Student: The target is an OmpR/PhoB-type domain-containing protein from an Actinomycetota bacterium.

Target sequence: MSSTAPAPSPSLSALSEADLAVLRVLVERSGKITSRDDLNKLAGLSGSQRRCEAVLVNLRKVFGEGAIVTIRRRGWMLDNSVAAVAIALINSL

Starting nanobody, numbered sequentially like the target: EVQLVESGGGLVQPGGSLRLSCAASGRTSSIDVMGWFRQAPGQEREFVALIFLRDGRTDYSDSAKGRFTISRDNAKNTVYLQMNSLKPEDTGVYFCAAWDLGFNGARYWGQGTQVTVSS

Structure prediction before any mutation:
């Protein structure tokens, strides 16, 4: 390791500000289903319904296809195993 | 492709100790995180411990802190969970997990090893 603070892992460097905002909301609400409206509001994604879904696609690419569970007609939730990894990664920022 | 094989589970009395092992094989050089999860009957799989393979940082659940230690033997591509002061509530199937984090991220699970803490 070549620096006083390790560079962000490749997965974190691939996440935009919007991606991280959504991830933080899903982590904080771990074990709970978060609706589209709540996710957009809490992550600050006002103005575009489709932006939330694009973020969720990118999060699945980083953490794996099973990382974000879609609950039809209710919203989304982090898989519990991914939540633990995500919390540890966020805390290292 | 990565394969994970757990071992070291068994029956132990309260207060006893066990050491679980998870041997990784296949394309292991891309694995960023390994960890242990457990599942009791009728419950969801819960986090126990994880280790970041690049810098050695660890994290533990509240129930594991102070009693369990995760470690890695780099030469053997093996991760261990030393479990001390075992309690009946630690009973469950313990799963090893590994993550390749990145643009094509992947998560791998082992088959699980049974740990039973009972008088």
């Amino acid at each position: 390791m070549s620096s006083t603070a390790p560079a962000p892992s490749p997965s974190l460097s691939a996440l935009s500000e919007a991606d991280l905002a959504v991830l933080r909301v899903l982590v904080e609400r771990s074990g709970k289903i978060t609706s589209r409206d709540d996710l957009n509001k809490l992550a600050g994604l006002s103005g575009s319904q489709r932006r939330c879904e694009a973020v969720l696609v990118n999060l699945r690419k980083v953490f794996g296809e099973g990382a974000i569970v879609t609950i039809r007609r209710r919203g989304w939730m982090l898989d519990n195993s991914v939540a633990a990894v995500a919390i540890a990664l966020i805390n290292s920022l | 492709e990565v394969q994970l094989v757990e071992s070291g589970g068994g029956l132990v009395q309260p207060g006893g100790s066990l050491r679980l092992s998870c041997a990784a094989s296949g394309r292991t050089s891309s694995i960023d995180v390994m960890g242990w999860f457990r599942q009791a009957p009728g419950q969801e799989r819960e986090f126990v411990a994880l280790i970041f393979l690049r810098d050695g940082r660890t994290d533990y659940s509240d129930s594991a802190k102070g009693r369990f230690t995760i470690s890695r033997d780099n030469a053997k591509n093996t991760v261990y969970l030393q479990m001390n002061s075992l309690k009946p509530e630690d009973t469950g199937v313990y799963f090893c997990a590994a993550w390749d984090l990145g643009f094509n991220g992947a998560r791998y699970w082992g088959q699980g090893t049974q740990v039973t803490v009972s008088s």

All structures and binding outcomes here are computed rather than measured.

The first mutation is D32N, in CDR1, where the aspartate has no lasting target contact. Is this mutant predicted to improve on the starting design?

Tutor: Yes, by a large margin, and it becomes the baseline. N32 packs against the target's A7 and P10 and hydrogen-bonds to its P8 backbone. The pose shifts, bringing binder V33 and F52 onto target V85. The amide probably helps because it can donate a hydrogen bond, which a charged aspartate cannot.

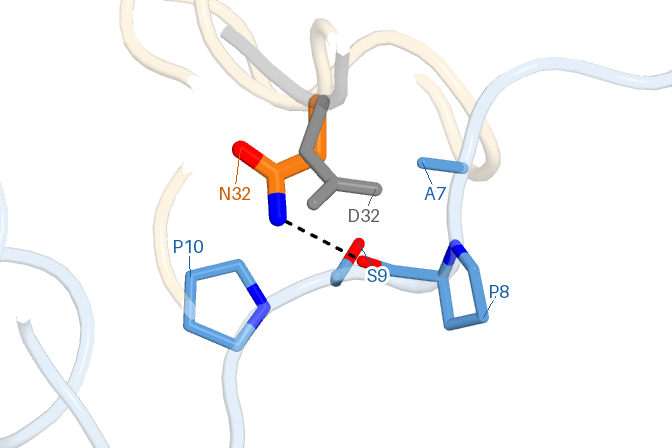
D32N beside target A7 to P10, with the old side chain gray, the new one orange and the target blue. In every panel, a dashed line is a polar contact in that particular model; the text follows the consensus of the predictions, so the two can differ.

Student: F52, in CDR2, rests on the target's P10, V85, A88 and L89. Would F52Y make the binder better?

Tutor: Probably not; it looks far worse, and no reliable pose emerges. Tyrosine adds only a hydroxyl, which may be too polar or bulky for this hydrophobic patch.

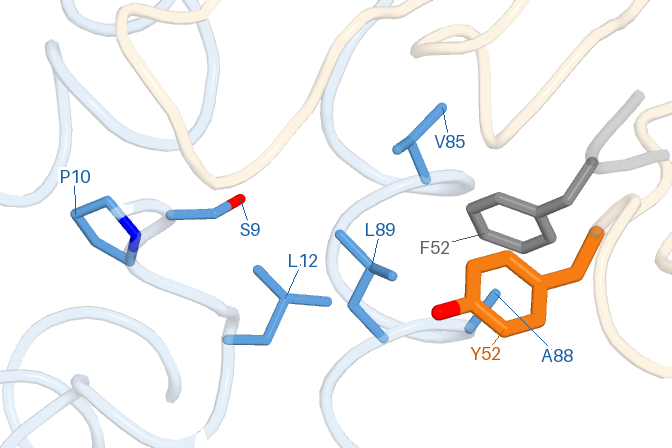
F52Y near target P10, V85, A88 and L89.

Student: How does S29V/F52D rate for affinity? S29 grazes target A7, and F52 covers that patch.

Tutor: Strongly negative, the prediction says. V29 has no stable contact, while D52 meets target S11 and hydrogen-bonds to the L12 backbone. The pose shifts, and binder N32 loses its hold. A charge probably suits the patch poorly, though the two mutations' effects aren't separated.

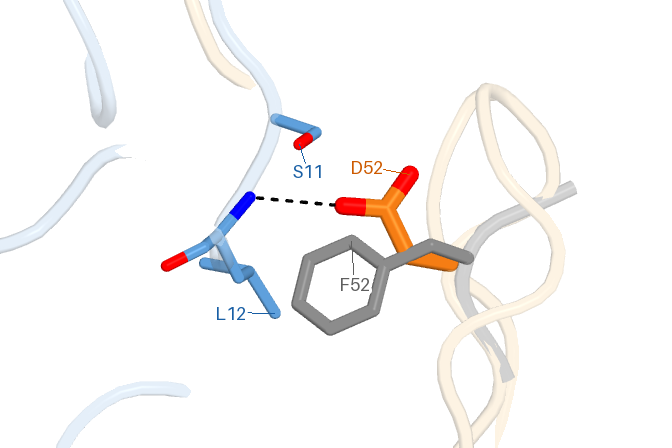
F52D near target S11 and L12, with the old binder overlaid on the new pose.

Student: G105, in CDR3, brushes the target's F63 and G64. Is G105P neutral for binding?

Tutor: No, it's predicted to be very detrimental, with no dependable pose. Proline restricts the backbone and lacks an amide hydrogen, so it may prevent a loop shape that glycine allows.

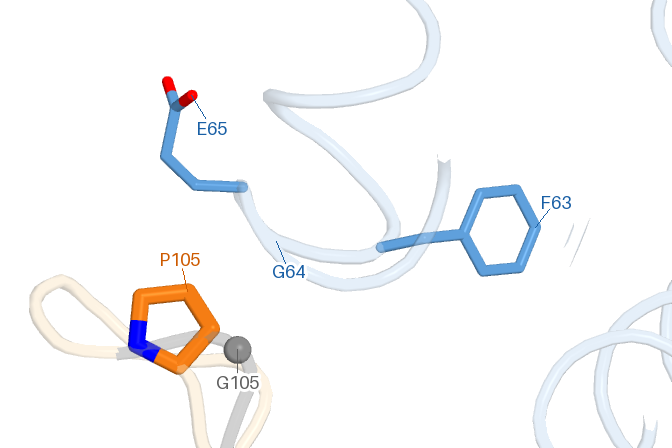
G105P overlaid on the baseline pose, near target F63, G64 and E65.

Student: What affinity change is expected for L50D/D59I/G105N? L50 touches target A84, V85 and A88, D59 also meets A88, and G105 skims target F63 and G64.

Tutor: A large decrease. The pose is too uncertain to show contacts. Putting aspartate against a hydrophobic helix face is a plausible cause, but any of the three could contribute.

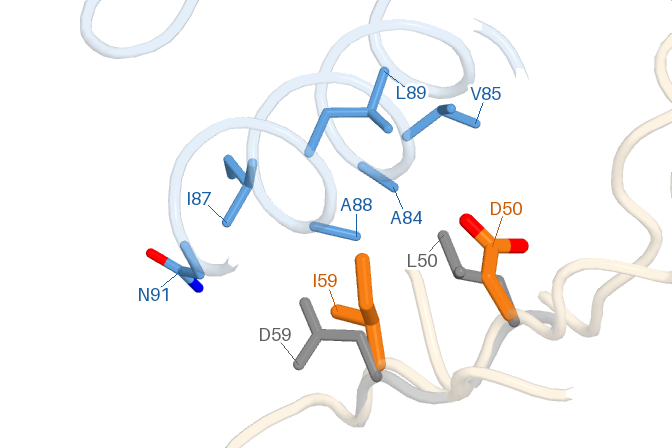
L50D/D59I overlaid on the baseline pose, near target A84, V85 and A88.

Student: Is F52V/L101F/G105A an improvement over the baseline? F52 covers the hydrophobic patch, L101 contacts target P10, F63 and V85, and G105 lies beside that same F63.

Tutor: No, it's modelled as a big step backward, without a trustworthy pose. Resizing two packing residues while stiffening the loop may spoil the fit, but no single mutation can be blamed.

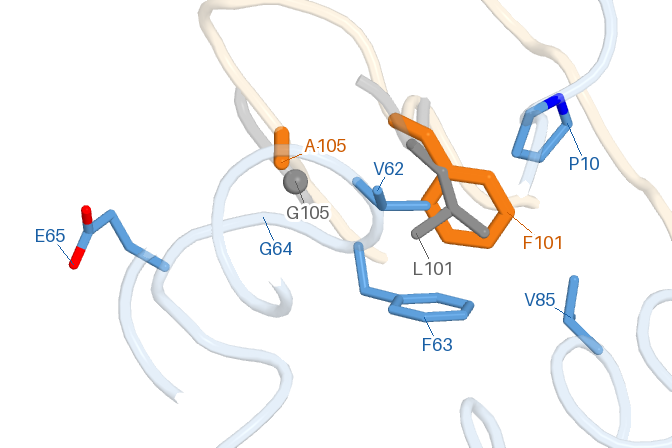
L101F/G105A overlaid on the baseline pose, near target P10, F63 and V85.

Student: Would N32D/R107P make the binder better? N32 holds the target's A7, P8 and P10, while R107, in CDR3, forms a salt bridge with target D79 and a hydrogen bond with S81.

Tutor: Probably not; it looks much worse, and its placement is unresolved. It undoes the helpful asparagine and removes arginine's polar groups, so it likely gives up two anchors.

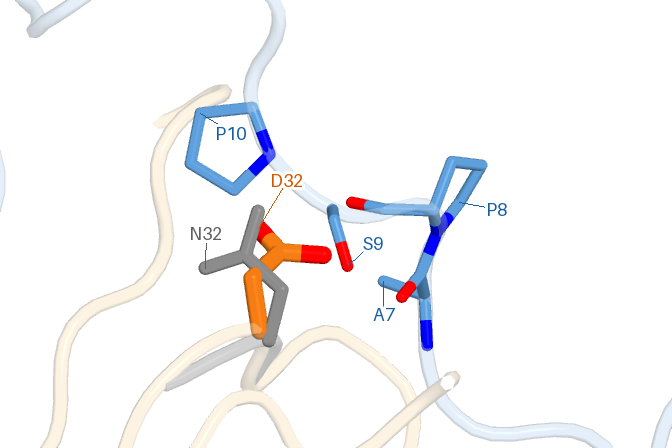
N32D overlaid on the baseline pose, beside target A7 to P10.

Student: A106, in CDR3, makes no steady contact. Is A106K positive, negative or null for predicted affinity?

Tutor: Null, most likely. Lysine finds no partner either, presumably because this position stays clear of the target. The baseline still carries only D32N.

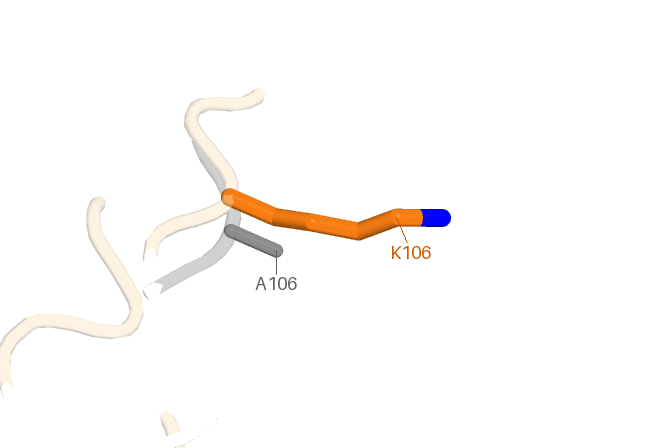
A106K, with no target residue near enough to draw.

Student: Is W99F/D100R, also in CDR3, a neutral change? W99 sits against target S81 and V85, and D100 has no regular partner.

Tutor: No, it's predicted to be beneficial, and both mutations join the baseline. F99 keeps the same partners, and R100 just reaches target V62. Binder D55 gains a hydrogen bond to target S9, and binder N104 a backbone bond to target K61, though some packing on the target's V85 and A88 is lost. The smaller ring, the reversed charge or both may help CDR3 settle.

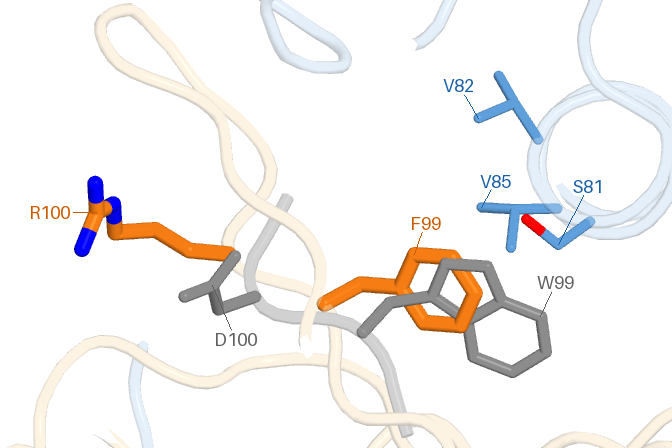
W99F/D100R near target S81, V82 and V85.

Student: What affinity change is expected from D55E, at the CDR2 residue now bonded to target S9?

Tutor: None to speak of, so D55 stays. Glutamate keeps the charge and the bond, which probably explains the tie. Binder R107 gains a bond to the target's G66 backbone, while binder R54 leaves target P6.

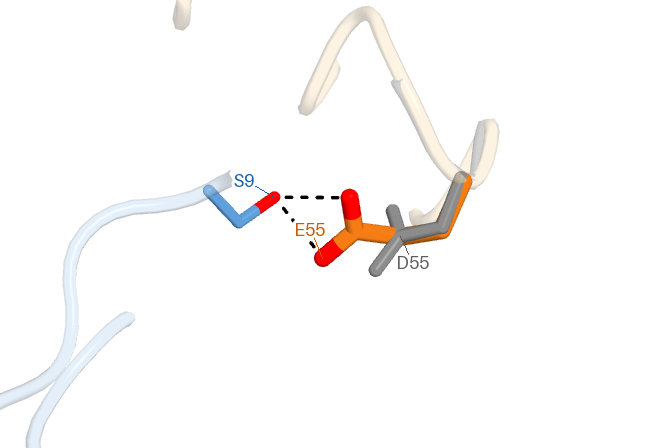
D55E beside target S9.

Student: Does L101I/F103N/R107Y improve on the baseline? On the target, L101 touches P10 and F63, F103 grazes K61, and R107 engages D79, S81 and V82.

Tutor: Yes, it's a predicted improvement and becomes the baseline. I101 keeps its partners and adds target V85, while N103 still only grazes K61. Y107 lies against target G66, A67 and V82, hydrogen-bonding to D79 and the G66 backbone. Broader packing may outweigh the lost salt bridge, though the credit belongs to the three as a group.

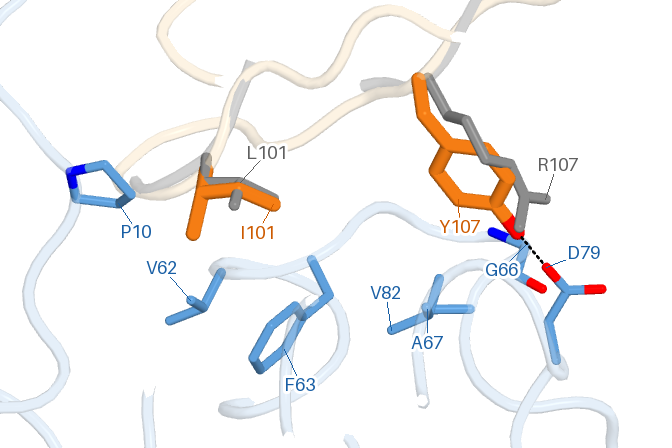
L101I/R107Y among target P10, F63, G66, A67, D79 and V82.

Student: F99 rests on target S81 and V85. Would F99L make the binder better?

Tutor: Probably not; it looks far worse. Leucine keeps V85 but loses S81, and binder Y107 comes off target A67. Both tryptophan and phenylalanine reach S81 and V85, which suggests that spanning them takes an aromatic ring.

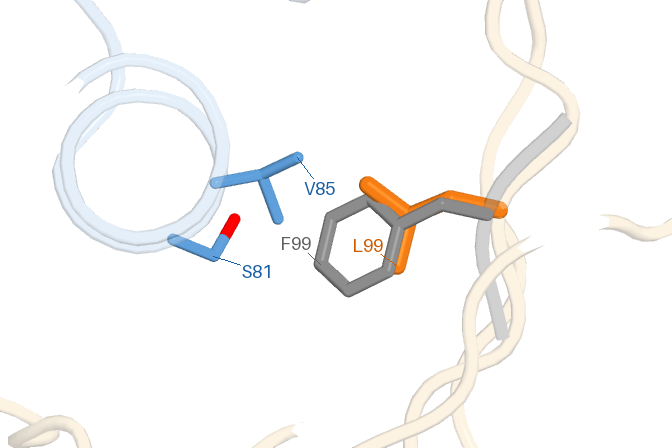
F99L beside target S81 and V85.

Student: How does F52I rate for predicted affinity? F52 now contacts target P10, A88 and L89.

Tutor: Null, most likely, so F52 stays. Isoleucine retains only P10, but binder L50 shifts from target A84 to A88, perhaps compensating. A nonpolar side chain without a ring can apparently serve here.

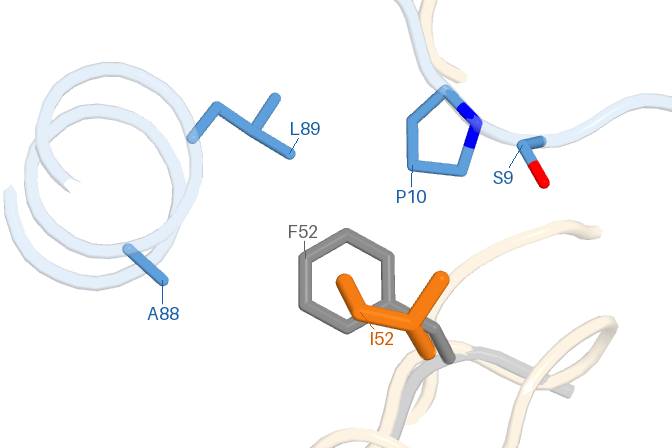
F52I near target S9, P10, A88 and L89.

Student: In this baseline, D55 only brushes target S9. Is D55R neutral for binding?

Tutor: Yes, it's modelled as neutral, and it isn't kept. Arginine also just brushes S9, so the contact is probably too light for its charge to matter.

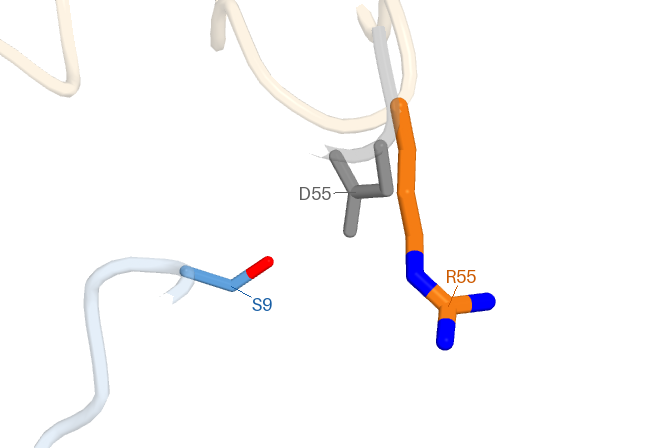
D55R beside target S9.

Student: What affinity change is expected for N32D/I101L/N103F? On the target, N32 holds A7, P8 and P10, I101 meets P10, F63 and V85, and N103 skims K61.

Tutor: A decrease. D32 loses those contacts, L101 trades target P10 for S11, and F103 remains marginal. Binder V33 and F52 also leave P10. Given what D32N does alone, reversing it is a likely contributor, though the other mutations may matter too.

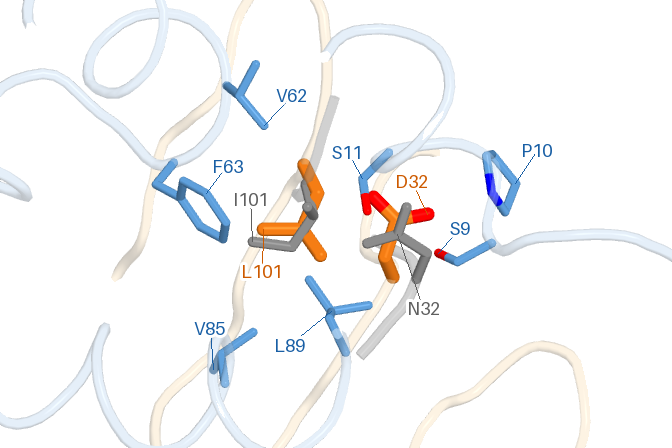
N32D/I101L near target S9, P10, S11, F63 and V85.

Student: Is R100Q/G105A an improvement? R100 grazes target V62, and G105 now shares a backbone hydrogen bond with target K61.

Tutor: No, it's a predicted step backward. Q100 has no stable contact, and A105 packs against target F63 in place of that bond. Binder Y107 loses its packing on target G66 and A67 and its bond to D79. Replacing glycine may reshape CDR3, consistent with the other mutants at 105, but R100Q could share the blame.

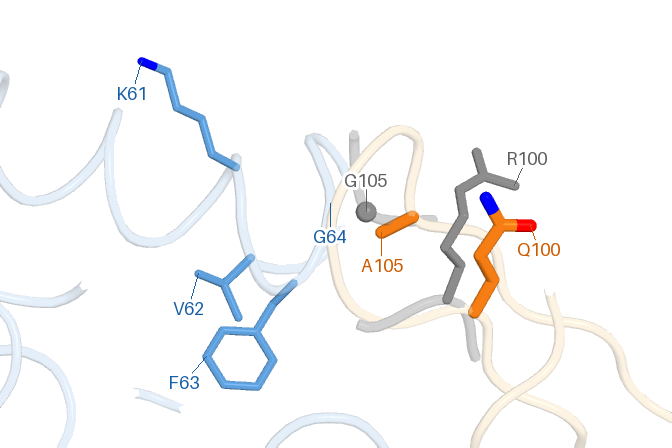
R100Q/G105A near target K61, V62, F63 and G64.

Student: S30, in CDR1, lightly touches target A7. Would S30T make the binder better?

Tutor: Probably not; it looks unchanged, and the baseline stands. Threonine touches A7 just as lightly, so its extra methyl seems to find little to pack against.

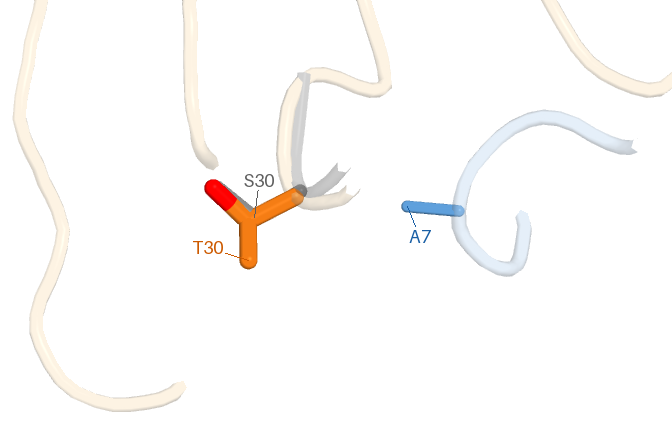
S30T beside target A7.

Student: Is D55N positive, negative or null for predicted affinity? D55 still skims target S9.

Tutor: Null, most likely, so it isn't adopted. N55 has no lasting contact, and binder N74 leaves target P6. Acidic, basic and neutral residues fare alike here, suggesting that the position contributes little.

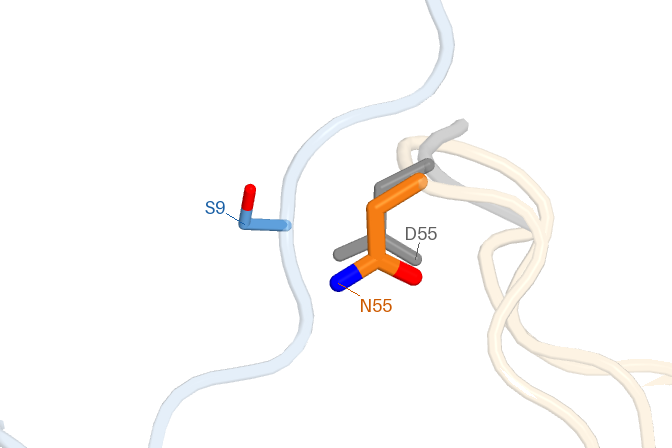
D55N beside target S9.

Student: Is S30N neutral, at the serine that brushes target A7?

Tutor: Yes, it's predicted to be neutral, and S30 stays. Asparagine makes the same faint contact, probably because it sits at the interface's edge. Binder R54 picks up target P8 without evident benefit.

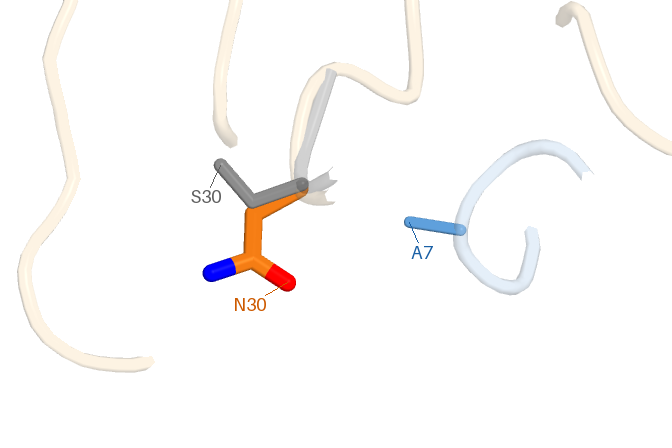
S30N beside target A7.

Student: Which design comes out best overall?

Tutor: The one carrying D32N/W99F/D100R/L101I/F103N/R107Y. It is predicted to bind far better than the start, and its interface is modelled with confidence.

Its sequence: EVQLVESGGGLVQPGGSLRLSCAASGRTSSINVMGWFRQAPGQEREFVALIFLRDGRTDYSDSAKGRFTISRDNAKNTVYLQMNSLKPEDTGVYFCAAFRIGNNGAYYWGQGTQVTVSS

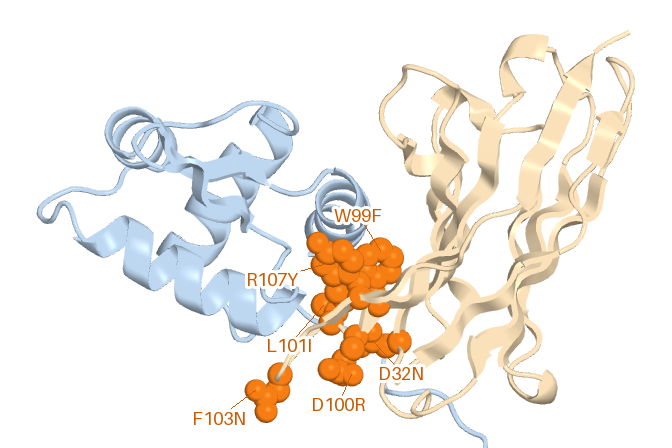
The final complex, with the target pale blue, the binder pale orange and the side chains that differ from the start as orange spheres.

Student: What does this target want from a binder?

Tutor: The predictions favor holding three regions together. At the target's loop from A7 to P10, they favor asparagine at binder position 32, a neutral residue that can hydrogen-bond to exposed backbone.

Along the target's helix from S81 to L89, they favor nonpolar cover: an aromatic ring at binder position 99, phenylalanine or isoleucine at 52, and probably leucine at 50, supported by framework F37, F47 and W109.

Around the target's K61 to A67, the favored CDR3 makes backbone hydrogen bonds through G102, N104 and G105. Its I101 bridges target P10, F63 and V85, and its Y107 combines packing with bonds to target G66 and D79, although those two side chains show their benefit only within a group of mutations.

The predictions argue against aspartate at binder position 32, tyrosine at 52, leucine at 99 and proline at 105. Combined mutants suggest, less firmly, avoiding aspartate at 50 or 52 and keeping glycine at 105. Binder positions 30, 55 and 106 tolerate the mutations tried, with no predicted gain.